# Side-chain replacements in an antibody Fv against a DUF1842 protein

The target is a DUF1842 domain-containing protein from Desulfovibrionaceae.

Target sequence: MPKLIYALMCADLIIDKESSSTSFIRTIEHAVVPELPSVLPPVYFASLWDLEGNEEAPFTVSLNLTDPSGQTTLLGIQEVAPATTVLHKMNFQLPGLKVEAEGKHLVSVAIKNGDNWETMAELPIFVFKSEGTA

Starting Fv, with VH and VL each numbered sequentially: VH: QVQLVQSGAEVKKPGASVKVSCKAFGYTFTKQQIHWVRQAPGQGLEWVGWINPKNGYTNYAQKFQGRVTMTRDTSISTAYMELSRLRSDDTAVYYCARRYDPEFGLDIWGQGTMVTVSS VL: DIQMTQSPSSVSASVGDRVTIACRASESILYNLNWYQQRPGKAPQLLIYAASFRQSGVPSRFSGSGSGTDFTLTINSLQPEDFATYYCQQRYSSHSTFGGGTKLEIK

Structure prediction before any mutation:
């Protein structure tokens, strides 16, 4: 079973050409919007996986947004082909999250195990509506 | 065996209400949303709404706001949909269906409940 | 609400044919598109979720593709049991919607 080492949301990321190291630019834990519903600016989801000897088996990762009511939206889905020897980076470039309510949202990352999905992490993003000058 | 079993057919007059039940078997009822979808004779599928059985939260299609109420009884693993102020164009088969997270599809459907509204 | 437009509304085909059914969303829904098969007198059955993933037990002749606004369901080598009505469904917004359906008839 692949093991999730880290997962985070950020506004941008830089992968150094020579070292292949990743820099995360402005991590995201909340959003302030002028109105609801709203579409957030494009963001990245970044993750690192330890394959723990499962390098030969493909696995699939899904990324979901769940709002405070429990409504879930698929943000992205990727399959990893066998070839990674040690650690695997899996990043999603997201065009923008649609938010329809204030409150705690969860970005969940899951892997497919047979016919079932297993949630590996849930990242909270708190959405606030700006009140202007009130 | 995972399945959803619905209550039997109903005949109602305009202005009445109907309450359809959906009993879940073979899985943990509180872990999966229950959706309601209807289909008028010879027509397509129309989403009515969902309920989260764990916390009772609901989300209804705008067309049904104010007329539909979705509830559940977790002690008997049963979801309910009540539609009030019935009209002849509410005549349809009403399905309940489970959404299995995170797969995002309605993977298990009840057999459907025919609701006929006639004067 | 997000409108889902299916085309064609009906198609006649023979066993062994390749059939393609289209579904277009009025705004981007990313990959939040499901396909269902409904045989006459039966409840719908999930075929494809997340635009391209086959549900367990669905034959490999069914495939889905697309993202954003334009999606297709393809049936390769049509079989007698495939004559049914097919629906797409978006689950991107809080108010889910179905396409109008495509009836697949034997020629």
């Amino acid at each position: 079973m692949p093991k999730l080492i880290y997962a985070l949301m950020c506004a941008d990321l830089i992968i150094d050409k020579e070292s292949s190291s990743t820099s995360f630019i402005r991590t995201i834990e909340h959003a302030v919007v002028p109105e609801l519903p709203s579409v957030l600016p494009p963001v990245y989801f970044a993750s690192l996986w330890d394959l723990e000897g499962n390098e030969e088996a493909p696995f699939t990762v899904s990324l979901n947004l769940t709002d405070p009511s429990g409504q879930t939206t698929l943000l992205g889905i990727q399959e990893v082909a066998p070839a990674t020897t040690v650690l695997h980076k899996m990043n999603f470039q997201l065009p923008g999250l649609k938010v329809e309510a204030e409150g705690k949202h969860l970005v969940s990352v899951a892997i497919k195990n047979g016919d079932n999905w297993e949630t590996m992490a849930e990242l909270p993003i708190f959405v606030f509506k700006s009140e202007g000058t009130a | 065996q995972v399945q959803l079993v619905q209550s039997g057919a109903e005949v109602k007059k305009p202005g009445a209400s109907v309450k359809v039940s959906c009993k879940a078997f073979g899985y943990t009822f509180t872990k999966q949303q229950i959706h309601w979808v209807r289909q008028a004779p010879g027509q397509g599928l129309e989403w009515v709404g969902w309920i989260n059985p764990k916390n009772g939260y609901t989300n209804y299609a705008q067309k049904f706001q104010g007329r539909v109420t979705m509830t559940r009884d977790t002690s008997i693993s049963t979801a309910y949909m009540e539609l009030s102020r019935l009209r002849s164009d509410d005549t349809a088969v009403y399905y309940c269906a489970r959404r299995y997270d995170p797969e995002f599809g309605l993977d298990i459907w009840g057999q459907g409940t025919m609701v006929t509204v006639s004067s | 609400d997000i409108q889902m437009t299916q085309s064609p509304s009906s198609v006649s085909a023979s066993v062994g044919d390749r059939v393609t059914i289209a579904c277009r969303a009025s705004e981007s829904i990313l990959y939040n598109l499901n396909w269902y098969q409904q045989r006459p007198g039966k409840a719908p059955q999930l075929l494809i979720y997340a635009a391209s993933f086959r549900q367990s037990g669905v034959p490999s002749r069914f495939s889905g593709s697309g993202s954003g606004t334009d999606f297709t369901l393809t049936i390769n080598s049509l079989q007698p049991e495939d004559f049914a009505t097919y629906y797409c469904q978006q689950r991107y917004s809080s108010h889910s919607t179905f396409g109008g359906g495509t009836k697949l008839e034997i020629k």

Every structure and outcome here is a computed prediction, with no lab measurement behind it.

## Trial 1: E to I at VH position 103

VH E103, in CDR-H3, rests against target W117. With I in its place, the Fv is predicted to bind better, and this becomes the working design.

The new side chain lies against the same tryptophan. The likely gain is chemical fit: an aliphatic group suits an indole ring and avoids the cost of partly burying a carboxylate.

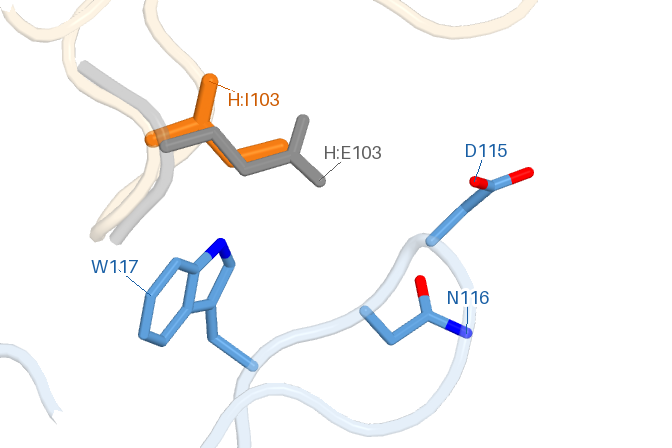
E to I at VH position 103, with the old side chain in gray, the new one in orange, and target D115, N116 and W117 in blue. The close-ups each come from a single predicted structure, whose polar contacts are dashed; only those that persist from model to model count as bonds in the text.

## Trial 2: R to I at VL position 91

VL R91, in CDR-L3, hydrogen-bonds to the backbone of target T72. I'd call I here a heavy loser for predicted binding, so R stays.

The variant has no reliable modelled placement, so its contacts can't be read. Plausibly, a short, branched hydrocarbon fits poorly where a long, flexible donor reaches the target backbone.

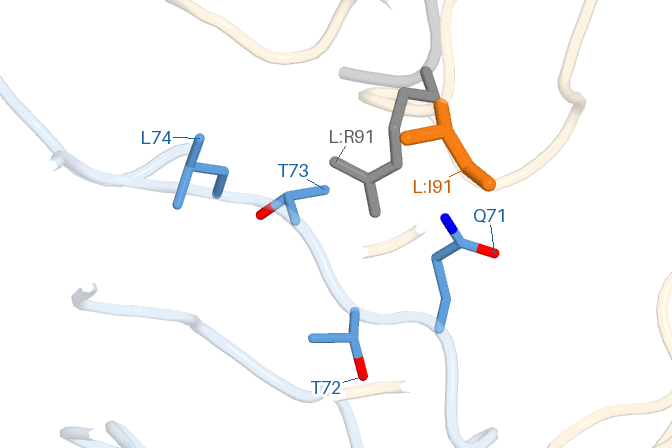
R to I at VL position 91, beside target Q71, T72, T73 and L74.

## Trial 3: R to G at VL position 91

This replacement removes the side chain that bonds to target T72 altogether. The predicted binding call is weakened relative to the working design, which keeps R.

VL G91 only grazes target T72 and T73, and VL Y92 loses its backbone hydrogen bond to target T73. VH R99 picks up a bond to the target T72 backbone, which may cushion the loss.

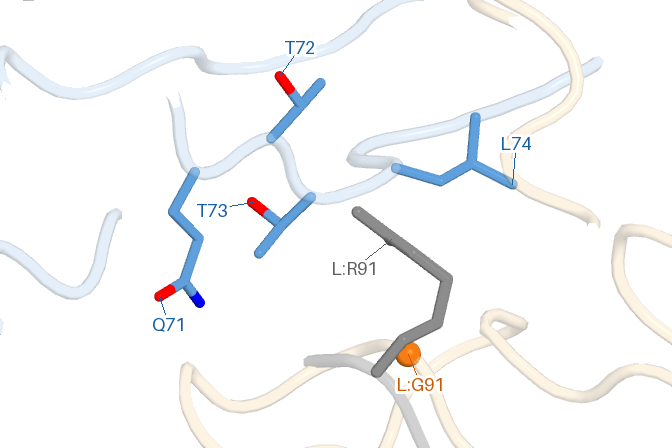
R to G at VL position 91, beside target Q71, T72, T73 and L74.

## Trial 4: R to S at VH position 99

In the working design, VH R99 of CDR-H3 hydrogen-bonds to target T72 and the backbone of target G70. If it becomes S, the Fv is expected to bind about equally well, and the replacement isn't carried forward.

Serine makes no lasting contact. The bonds from VL R91 to target T72 and from VL S93 to target Q71 also disappear, so the contacts don't explain the tie. It does suggest that VL R91 matters for more than its hydrogen bond.

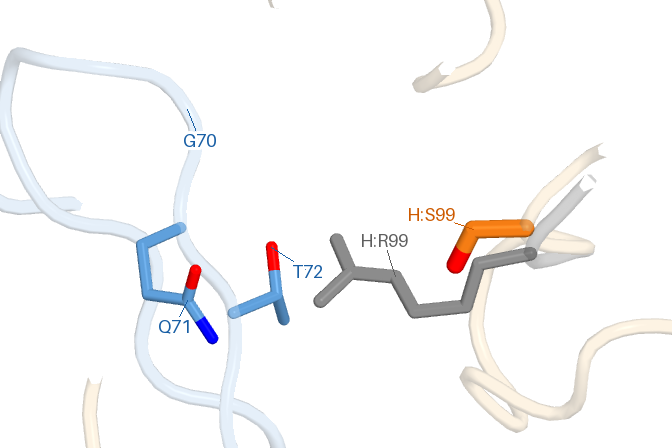
R to S at VH position 99, with target G70, Q71 and T72.

## Trial 5: Y to M at VL position 49

VL Y49 is a framework residue that just brushes target K112 and W117. I'd call M a big loser in the prediction, and Y is retained.

No trustworthy arrangement of the complex emerges, and such light contacts hardly account for so large a drop. The rigid ring may support the surrounding loops in a way that flexible methionine cannot.

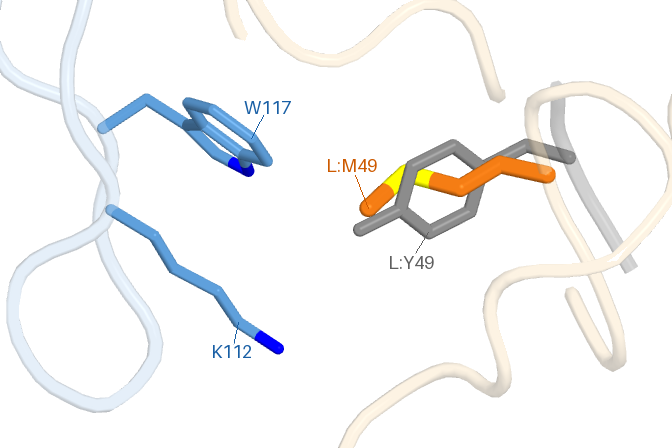
Y to M at VL position 49, with target K112 and W117.

## Trial 6: F to W at VL position 53

VL F53, in CDR-L2, sits against target T60 and I77. For W, the computed call is sharply weakened binding, so the working design keeps F.

The modelled complex is too uncertain to assign new contacts. My inference is that this patch has room for a phenyl ring but not for the larger indole.

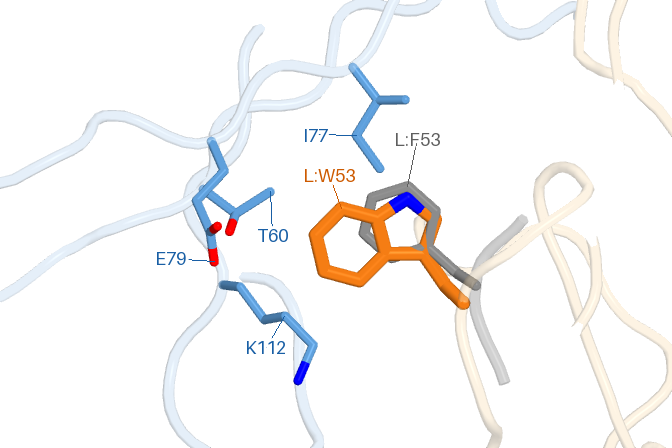
F to W at VL position 53, near target T60, I77, E79 and K112.

## Trial 7: S to Y at VL position 93

VL S93, in CDR-L3, hydrogen-bonds through its backbone to target Q71. Put Y there and the Fv is predicted to bind far better, so the replacement joins the working design.

VL Y93 nestles against target L65, T73, K98 and E100 and hydrogen-bonds to the backbone of target K98. Its own backbone bonds to target Q71 and T73, while VL Y92 gives up its bond to target T73. The ring probably covers surface that serine cannot reach, with the hydroxyl anchoring its far end.

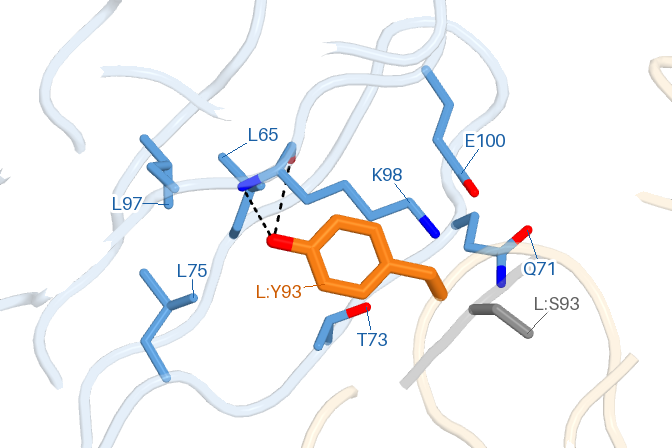
S to Y at VL position 93, among target L65, Q71, T73, L75, L97, K98 and E100.

## Trial 8: Y to S at VH position 57

VH Y57, in CDR-H2, leans on target loop residues P68 and S69. I'd call S neutral for predicted binding, and Y remains.

Serine still meets target S69 but loses P68. Aromatic rings often pair well with proline, yet this particular contact seems to contribute little.

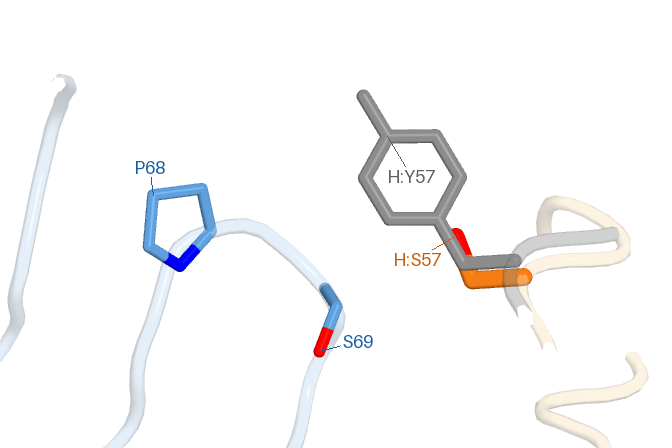
Y to S at VH position 57, next to target P68 and S69.

## Trial 9: D to N at VH position 101

VH D101, in CDR-H3, makes only glancing contact with target W117. With N, the modelled binding call is essentially unchanged, and D stays.

The asparagine has no persistent partner on the target. Since it keeps roughly the same shape while dropping the charge, that charge is probably unimportant here.

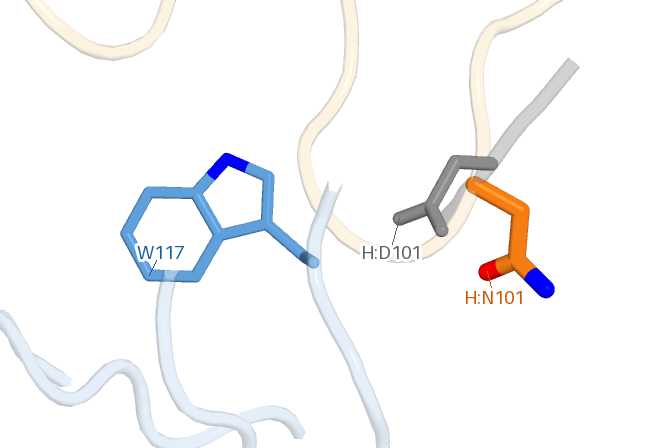
D to N at VH position 101, next to target W117.

## Trial 10: Y to W at VL position 49

In the current working design, VL Y49 hydrogen-bonds to target W117. If W replaces it, the Fv is expected to bind far worse, so Y is kept.

VL W49 presses against target I77 and W117 but lacks the hydrogen bond, and the CDR-H3 contacts shift. VH I103 loses target L74 and W117, and VH P102 moves from target T72 to W117. VH Y100 gains a bond to target N116, and VH F104 gains contact with target N64.

Added contacts evidently need not mean a better fit. With both M and W faring badly, the site probably needs tyrosine's particular size, its hydroxyl, or both.

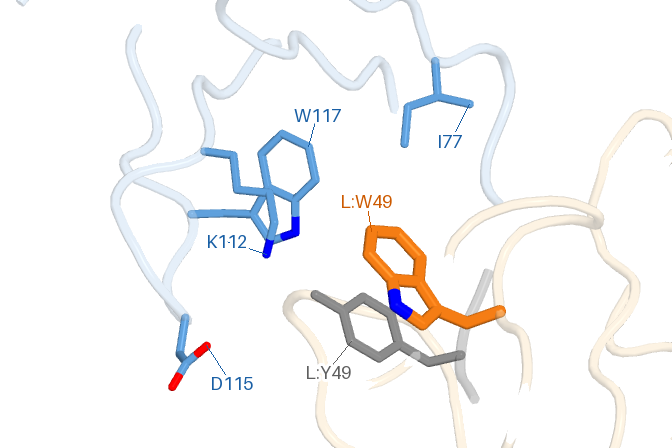
Y to W at VL position 49, near target I77, K112, D115 and W117.

## Trial 11: Q to F at VH position 33 and F to K at VH position 104

VH Q33, in CDR-H1, hydrogen-bonds to the backbone of target G70, while VH F104, in CDR-H3, now lies against target W117. I'd call the pair of replacements a predicted winner, and both enter the working design.

VH F33 covers target G70 and Q71, and VH K104 bonds to the backbone of target D115. VH N55 also gains a bond to the target S69 backbone, and VH D101 settles against target W117. Glycine leaves backbone exposed for a ring to lie on, and lysine can reach a loop carbonyl. Either could help, but neither replacement is tested alone, so the credit can't be divided.

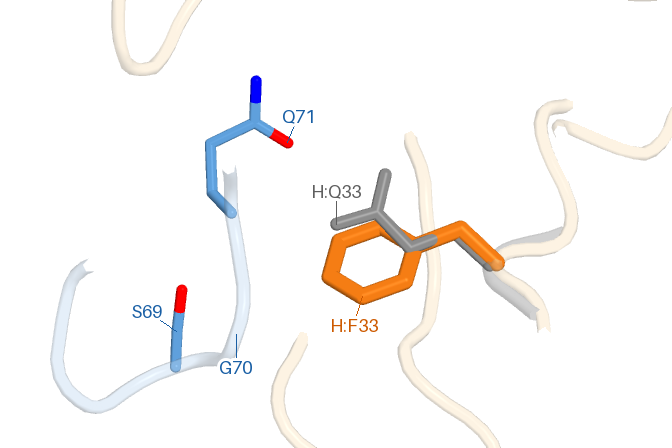
Q to F at VH position 33, with target S69, G70 and Q71.

## Trial 12: I to L at VH position 103

VH I103 now contacts target N64 and W117. The predicted call for L is about level with the working design, which keeps I.

Leucine meets the same two residues, although VH D101 loses its contact with target W117. Taken with the E variant, this suggests that hydrophobic character matters more here than where the side chain branches.

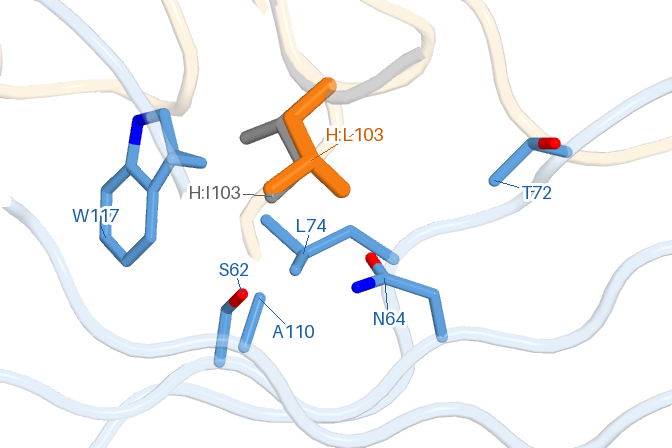
I to L at VH position 103, among target S62, N64, T72, L74, A110 and W117.

## Trial 13: R to Y at VH position 99

At this stage VH R99 only skims target G70, Q71 and T72. With Y there, the Fv is predicted to bind about as well, and R is retained.

Tyrosine finds no stable contact. VH P102 trades target T72 for W117, and VH D101 comes away from that tryptophan. Since R, S and Y all fare alike, the position probably carries little of the interface.

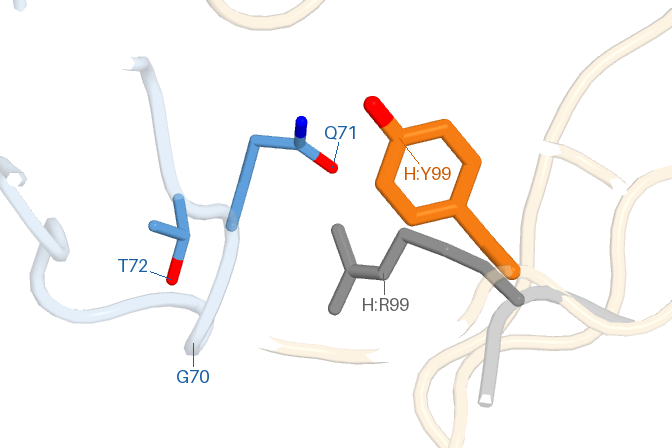
R to Y at VH position 99, with target G70, Q71 and T72.

## Trial 14: P to V at VH position 102

VH P102, in CDR-H3, rests on target T72. I'd call V neutral for modelled binding, so P stays.

Valine touches the same threonine. A small nonpolar side chain appears sufficient, without proline's restraint on the backbone.

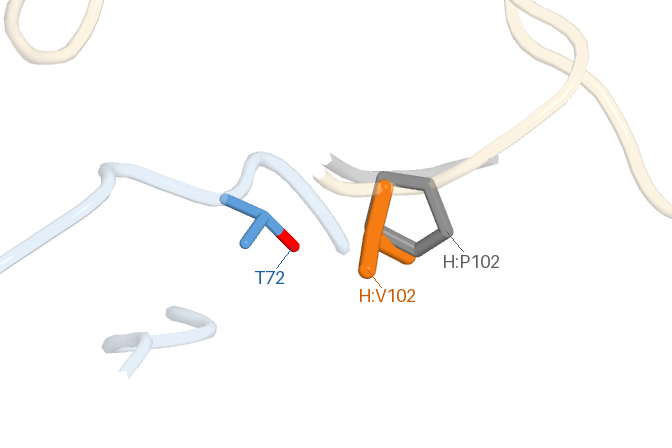
P to V at VH position 102, next to target T72.

## The overall best design

The best design comes from trial 11 and is predicted to bind far better than the start, with a confidently modelled interface. Its VH carries Q to F at position 33, E to I at position 103 and F to K at position 104. Its VL carries S to Y at position 93.

Final sequence: VH: QVQLVQSGAEVKKPGASVKVSCKAFGYTFTKQFIHWVRQAPGQGLEWVGWINPKNGYTNYAQKFQGRVTMTRDTSISTAYMELSRLRSDDTAVYYCARRYDPIKGLDIWGQGTMVTVSS VL: DIQMTQSPSSVSASVGDRVTIACRASESILYNLNWYQQRPGKAPQLLIYAASFRQSGVPSRFSGSGSGTDFTLTINSLQPEDFATYYCQQRYYSHSTFGGGTKLEIK

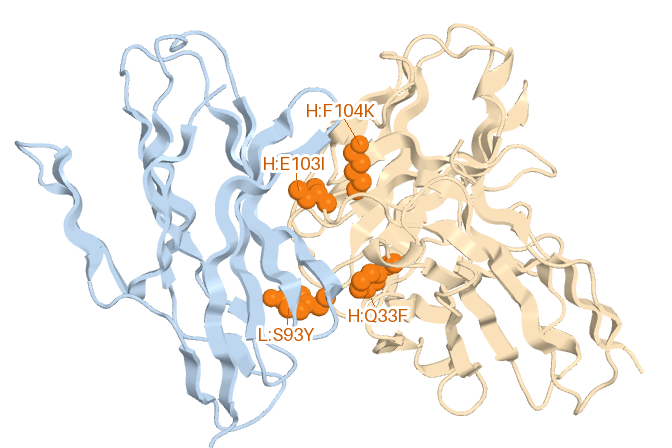
The whole final complex, with the target in pale blue, the binder in pale orange and the side chains that differ from the start as orange spheres.

## What this target wants from a binder

The predictions favor a light chain fitted closely to the target's strands. Y at VL 93 gives the largest gain, combining ring contacts with backbone hydrogen bonds around target T73 and K98. They also favor R at VL 91 by target T72, Y at VL 49 by target W117, and F at VL 53 against target T60 and I77.

In VH, they favor an aliphatic I or L at position 103 against target W117. They also favor, as a pair, F at 33 over target G70 and Q71 and K at 104 reaching the target D115 backbone. VH positions 57, 99, 101 and 102 tolerate the replacements tried.

The choices they disfavor are I or G at VL 91, M or W at VL 49, W at VL 53, S at VL 93 and E at VH 103. In particular, avoid assuming that a bigger aromatic ring fits better, or that a framework residue with little target contact is free to change.